Nanobody edits at an acidic loop of a solute-binding protein

An aspartate, flanked by two other acidic residues in a loop, marked the binding site on this family 5 extracellular solute-binding protein from Aurantimonadaceae. A largely hydrophobic strand and a nearby helix supplied most of the remaining surface.

Target sequence: MVLATVALAGCRTDAAPLAVPVGPAPNAAEVRYIRDTGAAIYRRQGFERTRGFVFAEPGRGFAVCLRAPLRDGRLDHTLLILQRRIEGAVSQVEDDATILRAAADVGPCRNRSDWVPA

Starting nanobody (VHH): QVQLVESGGGLVQPGGSLRLSCAASGFDLSIYAMGWFRQDPGKEREFVAALVEILGRIAYADSVKGRFTISRDNAKNTLYLQMNNPKPEDTAVYYCARSDYLRLSSFDRTATYWGQGTQVTVSS

Modelled complex:
């Protein structure tokens, strides 16, 4: 006769983290430029950026999003577009950036999960 | 809403001085390319001066270098053009402008926000 085994074990934690899509990201010089520019925009440190470019195409540029809490608790977004990649020291960078902050312009910054400290 | 309101225009004698103001509202002027243009009736608009405060960049048209100074007061969110030693050729409507693109060498092509202008007349 077959013996029934009653021991069923284990909580299953089989949900793997979703892979973050791999895409181009700012290099070290670009991270410094983004940090310095964001600090000027928000007049402080402690804001966040997207890990990678939210778009990166010839003709459109290479864009990151910034966010910071406002005094009233809402999040402010900035779309910062580098018209060209930065490959040298930050002090040698052309001033080749566009800053967009109107609600109609910052759509690429909404509903993102890839925020990192800037 | 982005608004730019110029003031301070008027009649000035050659060799005198005049300061134009541009009160900005709806945005922080210190983070954008900000500047001045001028236009005579029947002529194309001419670049005068621009700055990007957060990058420490300033540019002047050759015709005004050494005579005009662009500056700002960030606490008042106001851009200025100090016009020293004006000449009859400086007679024009002066416009304040903003560009979201920070490169000043392209300011004449990228400015998209404009004030209504203020008349400067240099007596002859």
């Amino acid at each position: 006769m077959v013996l029934a085994t009653v021991a069923l074990a284990g909580c299953r934690t089989d949900a793997a983290p979703l892979a973050v899509p791999v895409g181009p990201a700012p290099n070290a010089a670009e991270v410094r430029y983004i940090r310095d520019t964001g600090a000027a925009i928000y007049r402080r440190q402690g804001f966040e950026r997207t890990r990678g470019f939210v778009f990166a195409e010839p003709g459109r540029g290479f864009a990151v999003c910034l966010r910071a809490p406002l005094r009233d608790g809402r999040l402010d977004h900035t779309l910062l577009i580098l018209q060209r990649r930065i490959e040298g020291a930050v002090s040698q960078v052309e001033d080749d950036a566009t800053i967009l902050r109107a609600a109609a312009d910052v759509g690429p910054c909404r509903n993102r999960s890839d925020w990192v400290p800037a | 809403q982005v608004q730019l309101v110029e003031s301070g225009g008027g009649l000035v004698q050659p060799g005198g001085s005049l300061r134009l103001s541009c009160a900005a509202s709806g945005f922080d002027l210190s983070i954008y390319a900000m500047g001045w243009f001028r236009q005579d009736p029947g002529k194309e608009r001419e670049f005068v001066a621009a700055l990007v405060e957060i990058l420490g960049r300033i540019a002047y048209a050759d015709s005004v270098k050494g005579r005009f100074t662009i500056s700002r007061d960030n606490a008042k969110n106001t851009l200025y053009l100090q016009m020293n030693n004006p000449k009859p050729e400086d007679t024009a409507v002066y416009y304040c402008a903003r560009s979201d693109y920070l490169r000043l060498s392209s300011f004449d092509r990228t400015a998209t926000y404009w004030g209504q202008g203020t008349q400067v007349t240099v007596s002859s």

Numbering ran sequentially along each chain rather than by an antibody scheme. Initially, the binder's CDR3 ran along target strand A97–L100 and the acidic loop E94–D96, CDR2 met the central D95 and helix residue A40, and CDR1 met I41, R43 and I99. All structures and outcomes reflected a computational prediction of the interface, not an experiment. Each variant was built on and compared with the template, the best design at that point.

Variant 1. L55I with R103H ranked far lower than the starting template. Binder L55 had rested against target D95, while R103 formed salt bridges with target E94 and D96 despite the nearby positive R84. The variant could not be placed reliably. Histidine, shorter and mostly neutral, probably replaced those bridges poorly, although L55I may have contributed.

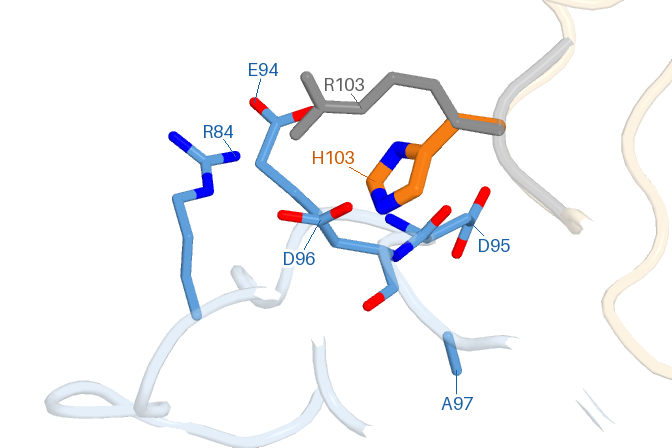
R103H laid onto the template's pose near target R84 and E94–A97, with the old side chain gray, the new one orange and target residues blue. Dashes in these pictures mark polar contacts in a single prediction; only those that persist from model to model count as bonds in the text.

Variant 2. Y32I was predicted to impair binding severely. The binder's tyrosine had packed against target I99, and no dependable pose remained without it. Hydrophobicity alone seemed insufficient, suggesting a role for the ring's reach or shape.

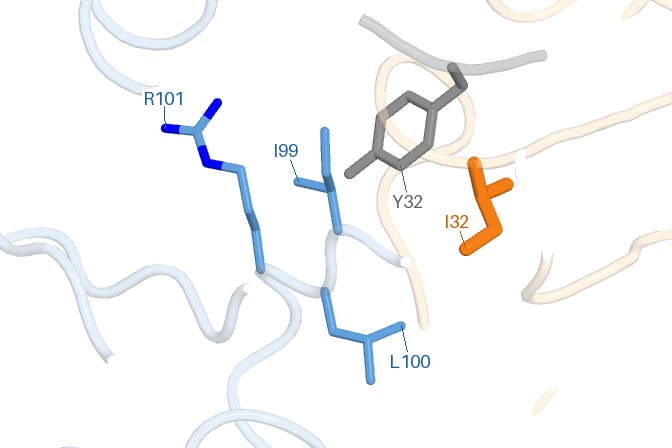
Y32I beside target I99, L100 and R101.

Variant 3. I31D with Y101R came out behind in the prediction. Binder I31 had contacted target I41, and Y101 had lain against target Q83, D96 and A97, hydrogen-bonding to D96. With the variant's placement uncertain, neither edit could be singled out from this result.

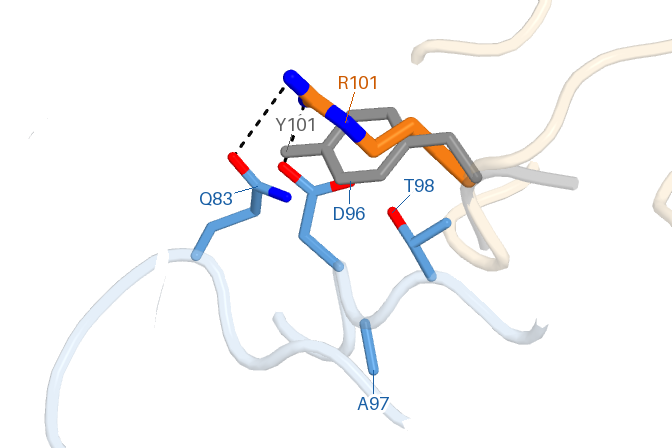
Y101R near target Q83, D96, A97 and T98.

Variant 4. Y101R alone was predicted to boost binding greatly and gave the new template. The arginine kept contact with target Q83 and formed a salt bridge with D96, although binder R103 lost its backbone hydrogen bond to target D95. Charge complementarity plausibly explained the gain. The comparison also implicated I31D, a charge introduced at a hydrophobic contact, in the previous setback.

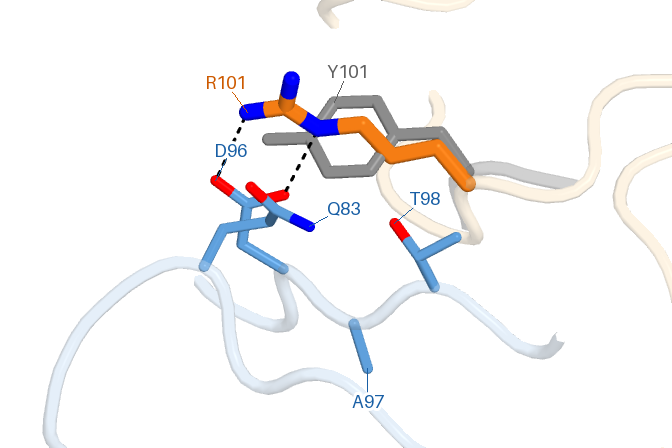
Y101R with target Q83 and D96–T98.

Variant 5. I31V with Y32A was predicted to be strongly deleterious. Binder V31 lost target I41 and only grazed I99, A32 made no stable contact, and binder D100 lost its backbone hydrogen bond to I99. Shrinking both CDR1 side chains apparently loosened the neighboring CDR3 pairing too.

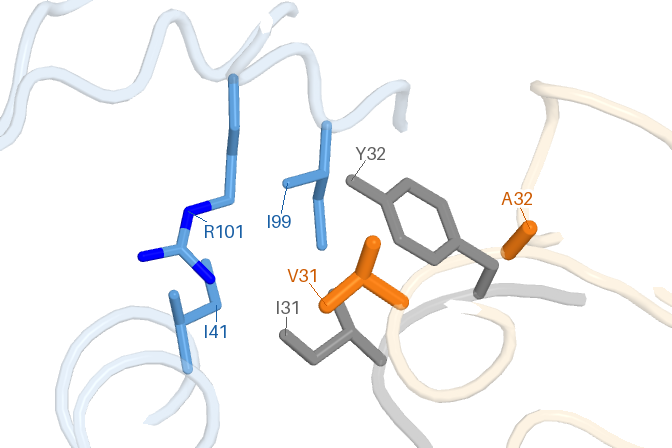
I31V and Y32A near target I41, I99 and R101.

Variant 6. Combining I31L with R103S gave a much lower rank. No reliable pose replaced the template's, in which binder I31 met target I41 and R103 paired with target D96. Serine could not supply that salt bridge, and leucine altered the branching at 31, so either could have been responsible.

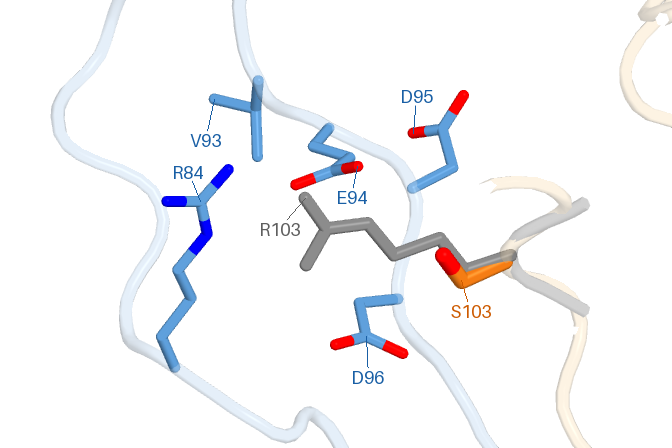
R103S near target R84 and V93–D96.

Variant 7. D28G with I31E fell far behind in the prediction. The edits removed the binder's salt bridge to target R43 and put a charge on the residue facing target I41. Both were plausible costs, but the modelled complex was too uncertain to separate them.

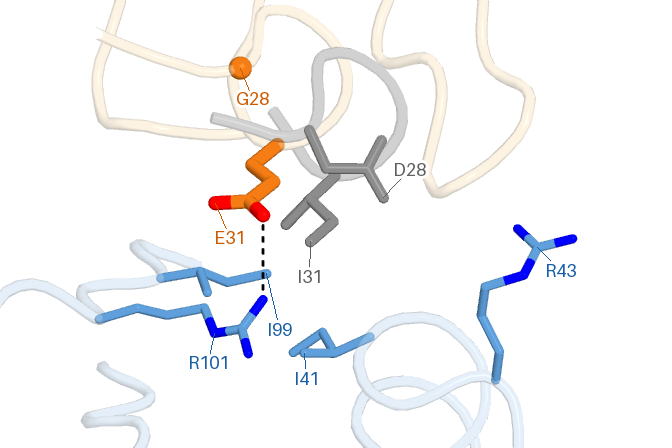
I31E and D28G near target I41, R43, I99 and R101.

Variant 8. E53G with R57K ranked higher, and both edits entered the template. Binder position 53 had no persistent target contact before or after, and K57 merely brushed target D95, with which R57 had formed a salt bridge. These contacts did not explain the gain. Removing a negative charge from a loop facing an acidic surface may have helped.

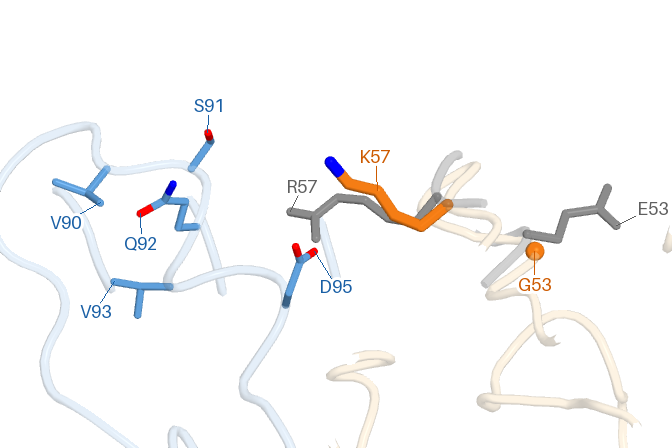
R57K and E53G near target V90–V93 and D95.

Variant 9. I31L with L102G was predicted to diminish binding sharply. In the template, binder I31 now touched target I41, I99 and R101, while L102 packed against target I99 and made a backbone hydrogen bond with A97. The variant had no trustworthy pose. Glycine probably sacrificed packing and backbone rigidity, though its effect was not isolated.

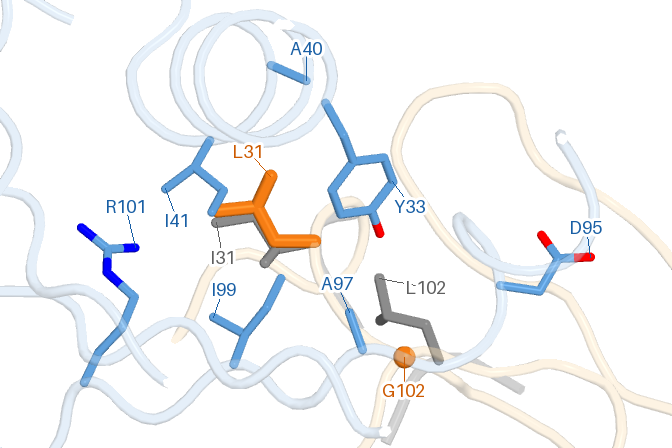
I31L and L102G laid onto the template's pose, near target I41, A97, I99 and R101.

Variant 10. L55E ranked lower. Unlike leucine, the glutamate kept no contact with target D95, and binder I31 lost its packing against target I99. Repulsion from the acidic loop was a likely cause.

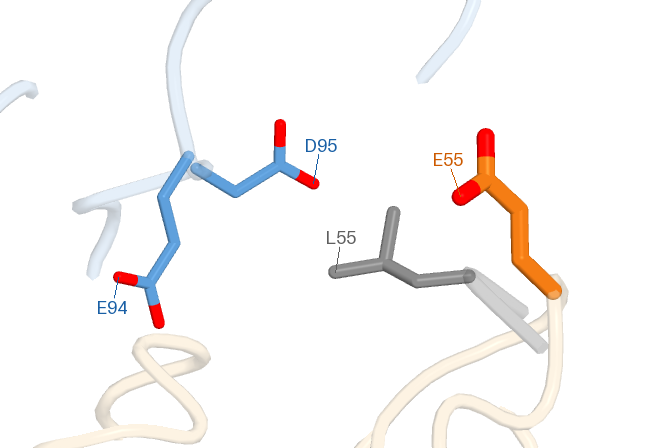
L55E beside target E94 and D95.

Variant 11. L55R with R101K was predicted to be neutral, leaving the template unchanged. Binder R55 gained a salt bridge with target D95 and packed against Y33. However, K101 touched target T98 instead of Q83 and D96, and binder S30 lost a hydrogen bond to target R43. Gains and losses may have cancelled.

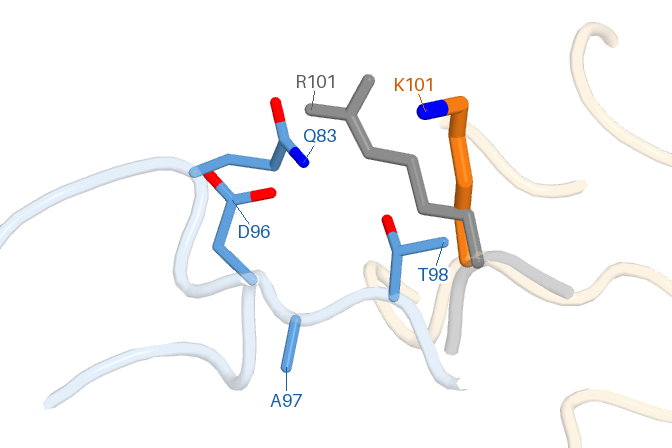
R101K near target Q83 and D96–T98.

Variant 12. For I31S with I58T, the prediction was a severe impairment of binding. Binder I58 had made no lasting target contact, whereas I31 had nestled among target I41, I99 and R101. A small polar serine probably filled that space poorly, but without a credible pose an indirect effect of I58T remained possible.

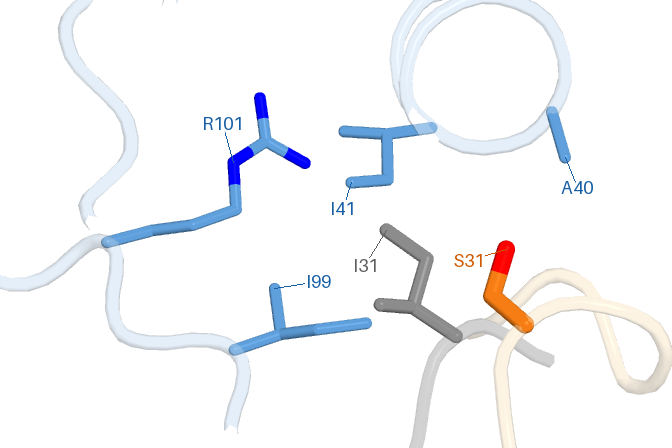
I31S among target A40, I41, I99 and R101.

Variant 13. The reversion R101Y ranked far lower. It removed the charge that paired with target D96 and left the binder's placement uncertain. This agreed with variant 4, in which arginine had outranked tyrosine in a different background.

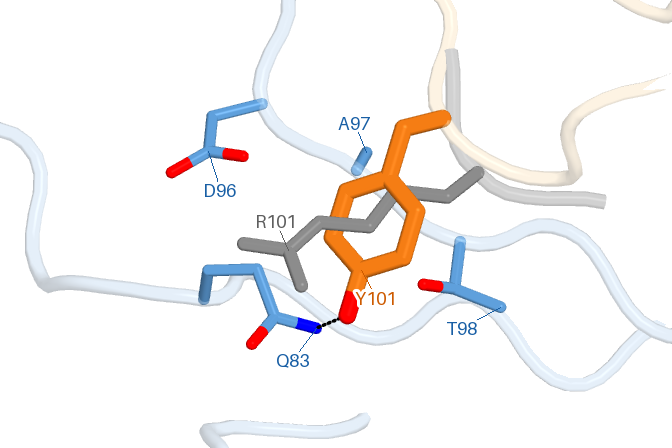
R101Y near target Q83 and D96–T98.

Variant 14. S30L with I31N came out far behind in the prediction, with no settled pose. Leucine lacked the hydroxyl of binder S30, a residue that had hydrogen-bonded to target R43, and asparagine brought a polar amide to the contact with target I41 and I99. Either change could have disrupted CDR1.

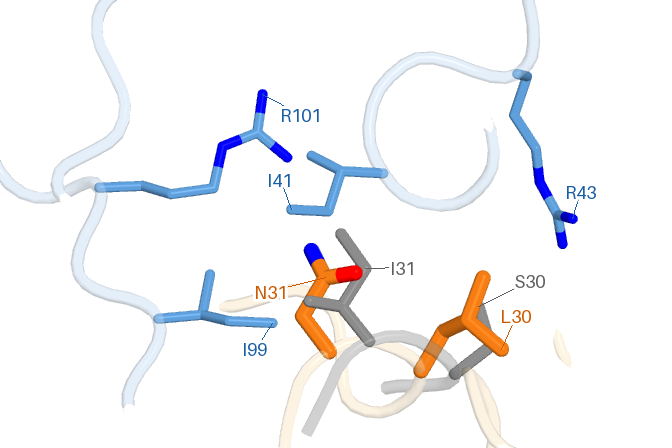
I31N and S30L near target I41, R43, I99 and R101.

Variant 15. L102Y was predicted to be highly deleterious. The binder's leucine had lain against target I99 while its backbone bonded to A97. The variant could not be positioned with confidence, perhaps because a bulky ring did not fit so close to the strand.

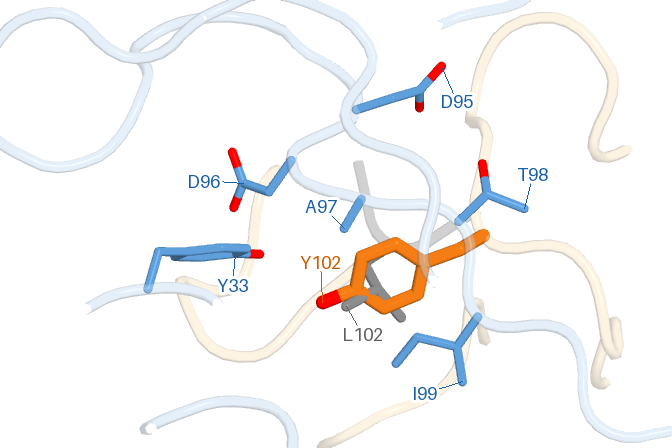
L102Y near target Y33 and D95–I99.

Variant 16. R101P ranked much lower and yielded no reliable complex. Proline could not reproduce the arginine's packing against target Q83 or its salt bridge with D96. It may also have distorted the backbone between binder D100 and L102, both bonded to the target strand.

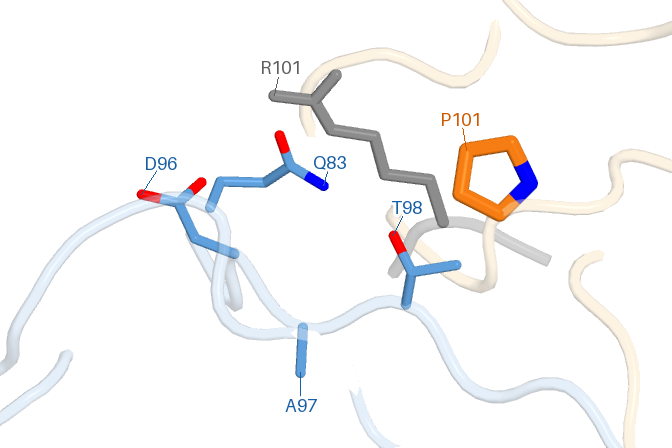
R101P near target Q83 and D96–T98.

Variant 17. Together, R101H and L102K were predicted to diminish binding greatly. Histidine was unlikely to sustain the salt bridge with target D96, and lysine put a charge where leucine had met target I99. The pose was uncertain, and their individual costs remained unresolved.

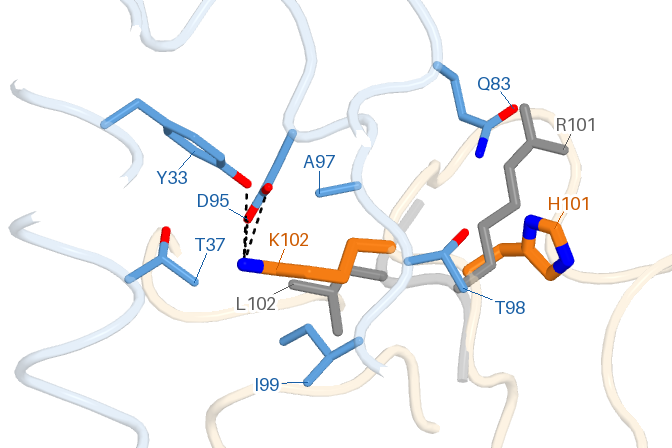
L102K and R101H near target Y33, Q83, D95, A97 and I99.

Variant 18. V52N with L55R was predicted to improve binding, and both edits were kept. Binder N52 hydrogen-bonded to target D95, where valine had made no stable contact. R55 formed a salt bridge with D95, packed against target Y33 and hydrogen-bonded to T37. Binder L102 also gained contact with D95, while I31 lost target I99. A better polar match around D95 probably helped, though neither edit was tested alone.

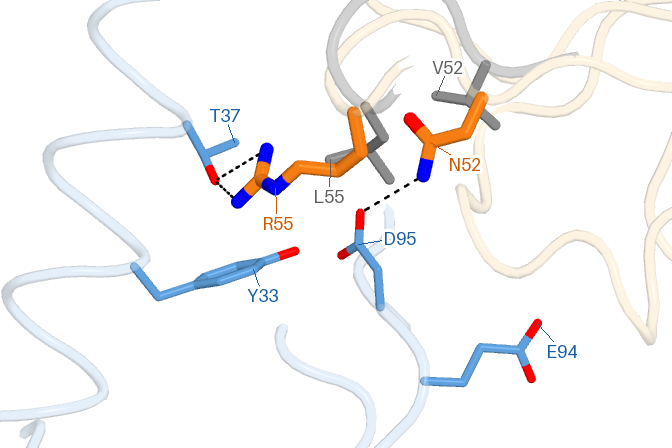
L55R and V52N near target Y33, T37, E94 and D95.

Variant 18 was the best design overall. Carrying V52N, E53G, L55R, R57K and Y101R, it ranked far higher than the start and had a confidently predicted interface.

Final sequence: QVQLVESGGGLVQPGGSLRLSCAASGFDLSIYAMGWFRQDPGKEREFVAALNGIRGKIAYADSVKGRFTISRDNAKNTLYLQMNNPKPEDTAVYYCARSDRLRLSSFDRTATYWGQGTQVTVSS

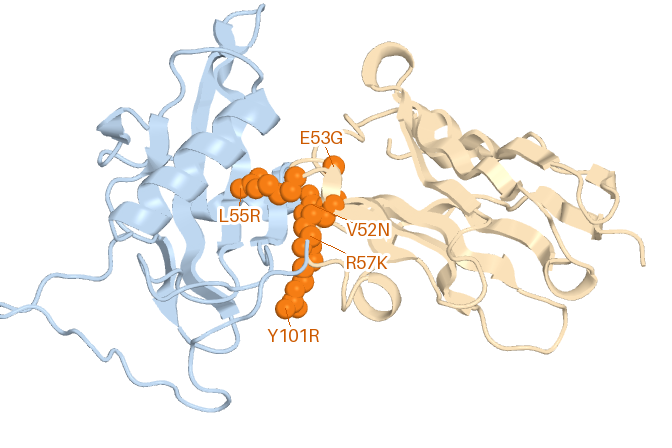
The final complex, with the target pale blue, the binder pale orange and side chains differing from the start as orange spheres.

The predictions favored positive and hydrogen-bonding side chains around the target's acidic loop. The clearest case was arginine at binder position 101, paired with target D96. Binder N52 and R55 at target D95, and R103 at target E94 and D96, had support only from combined edits, as did G53 and K57. Along the target strand, the favored design kept backbone pairing through binder D100 and L102, with that leucine against target I99. In CDR1 it kept isoleucine at 31 against target I41, tyrosine at 32 against target I99, and aspartate at 28 opposite target R43. The predictions disfavored acidic residues at binder positions 31 and 55, isoleucine at 32, tyrosine or proline at 101, and tyrosine at 102. Every variant that replaced binder I31, Y32, L102 or R103 ranked lower.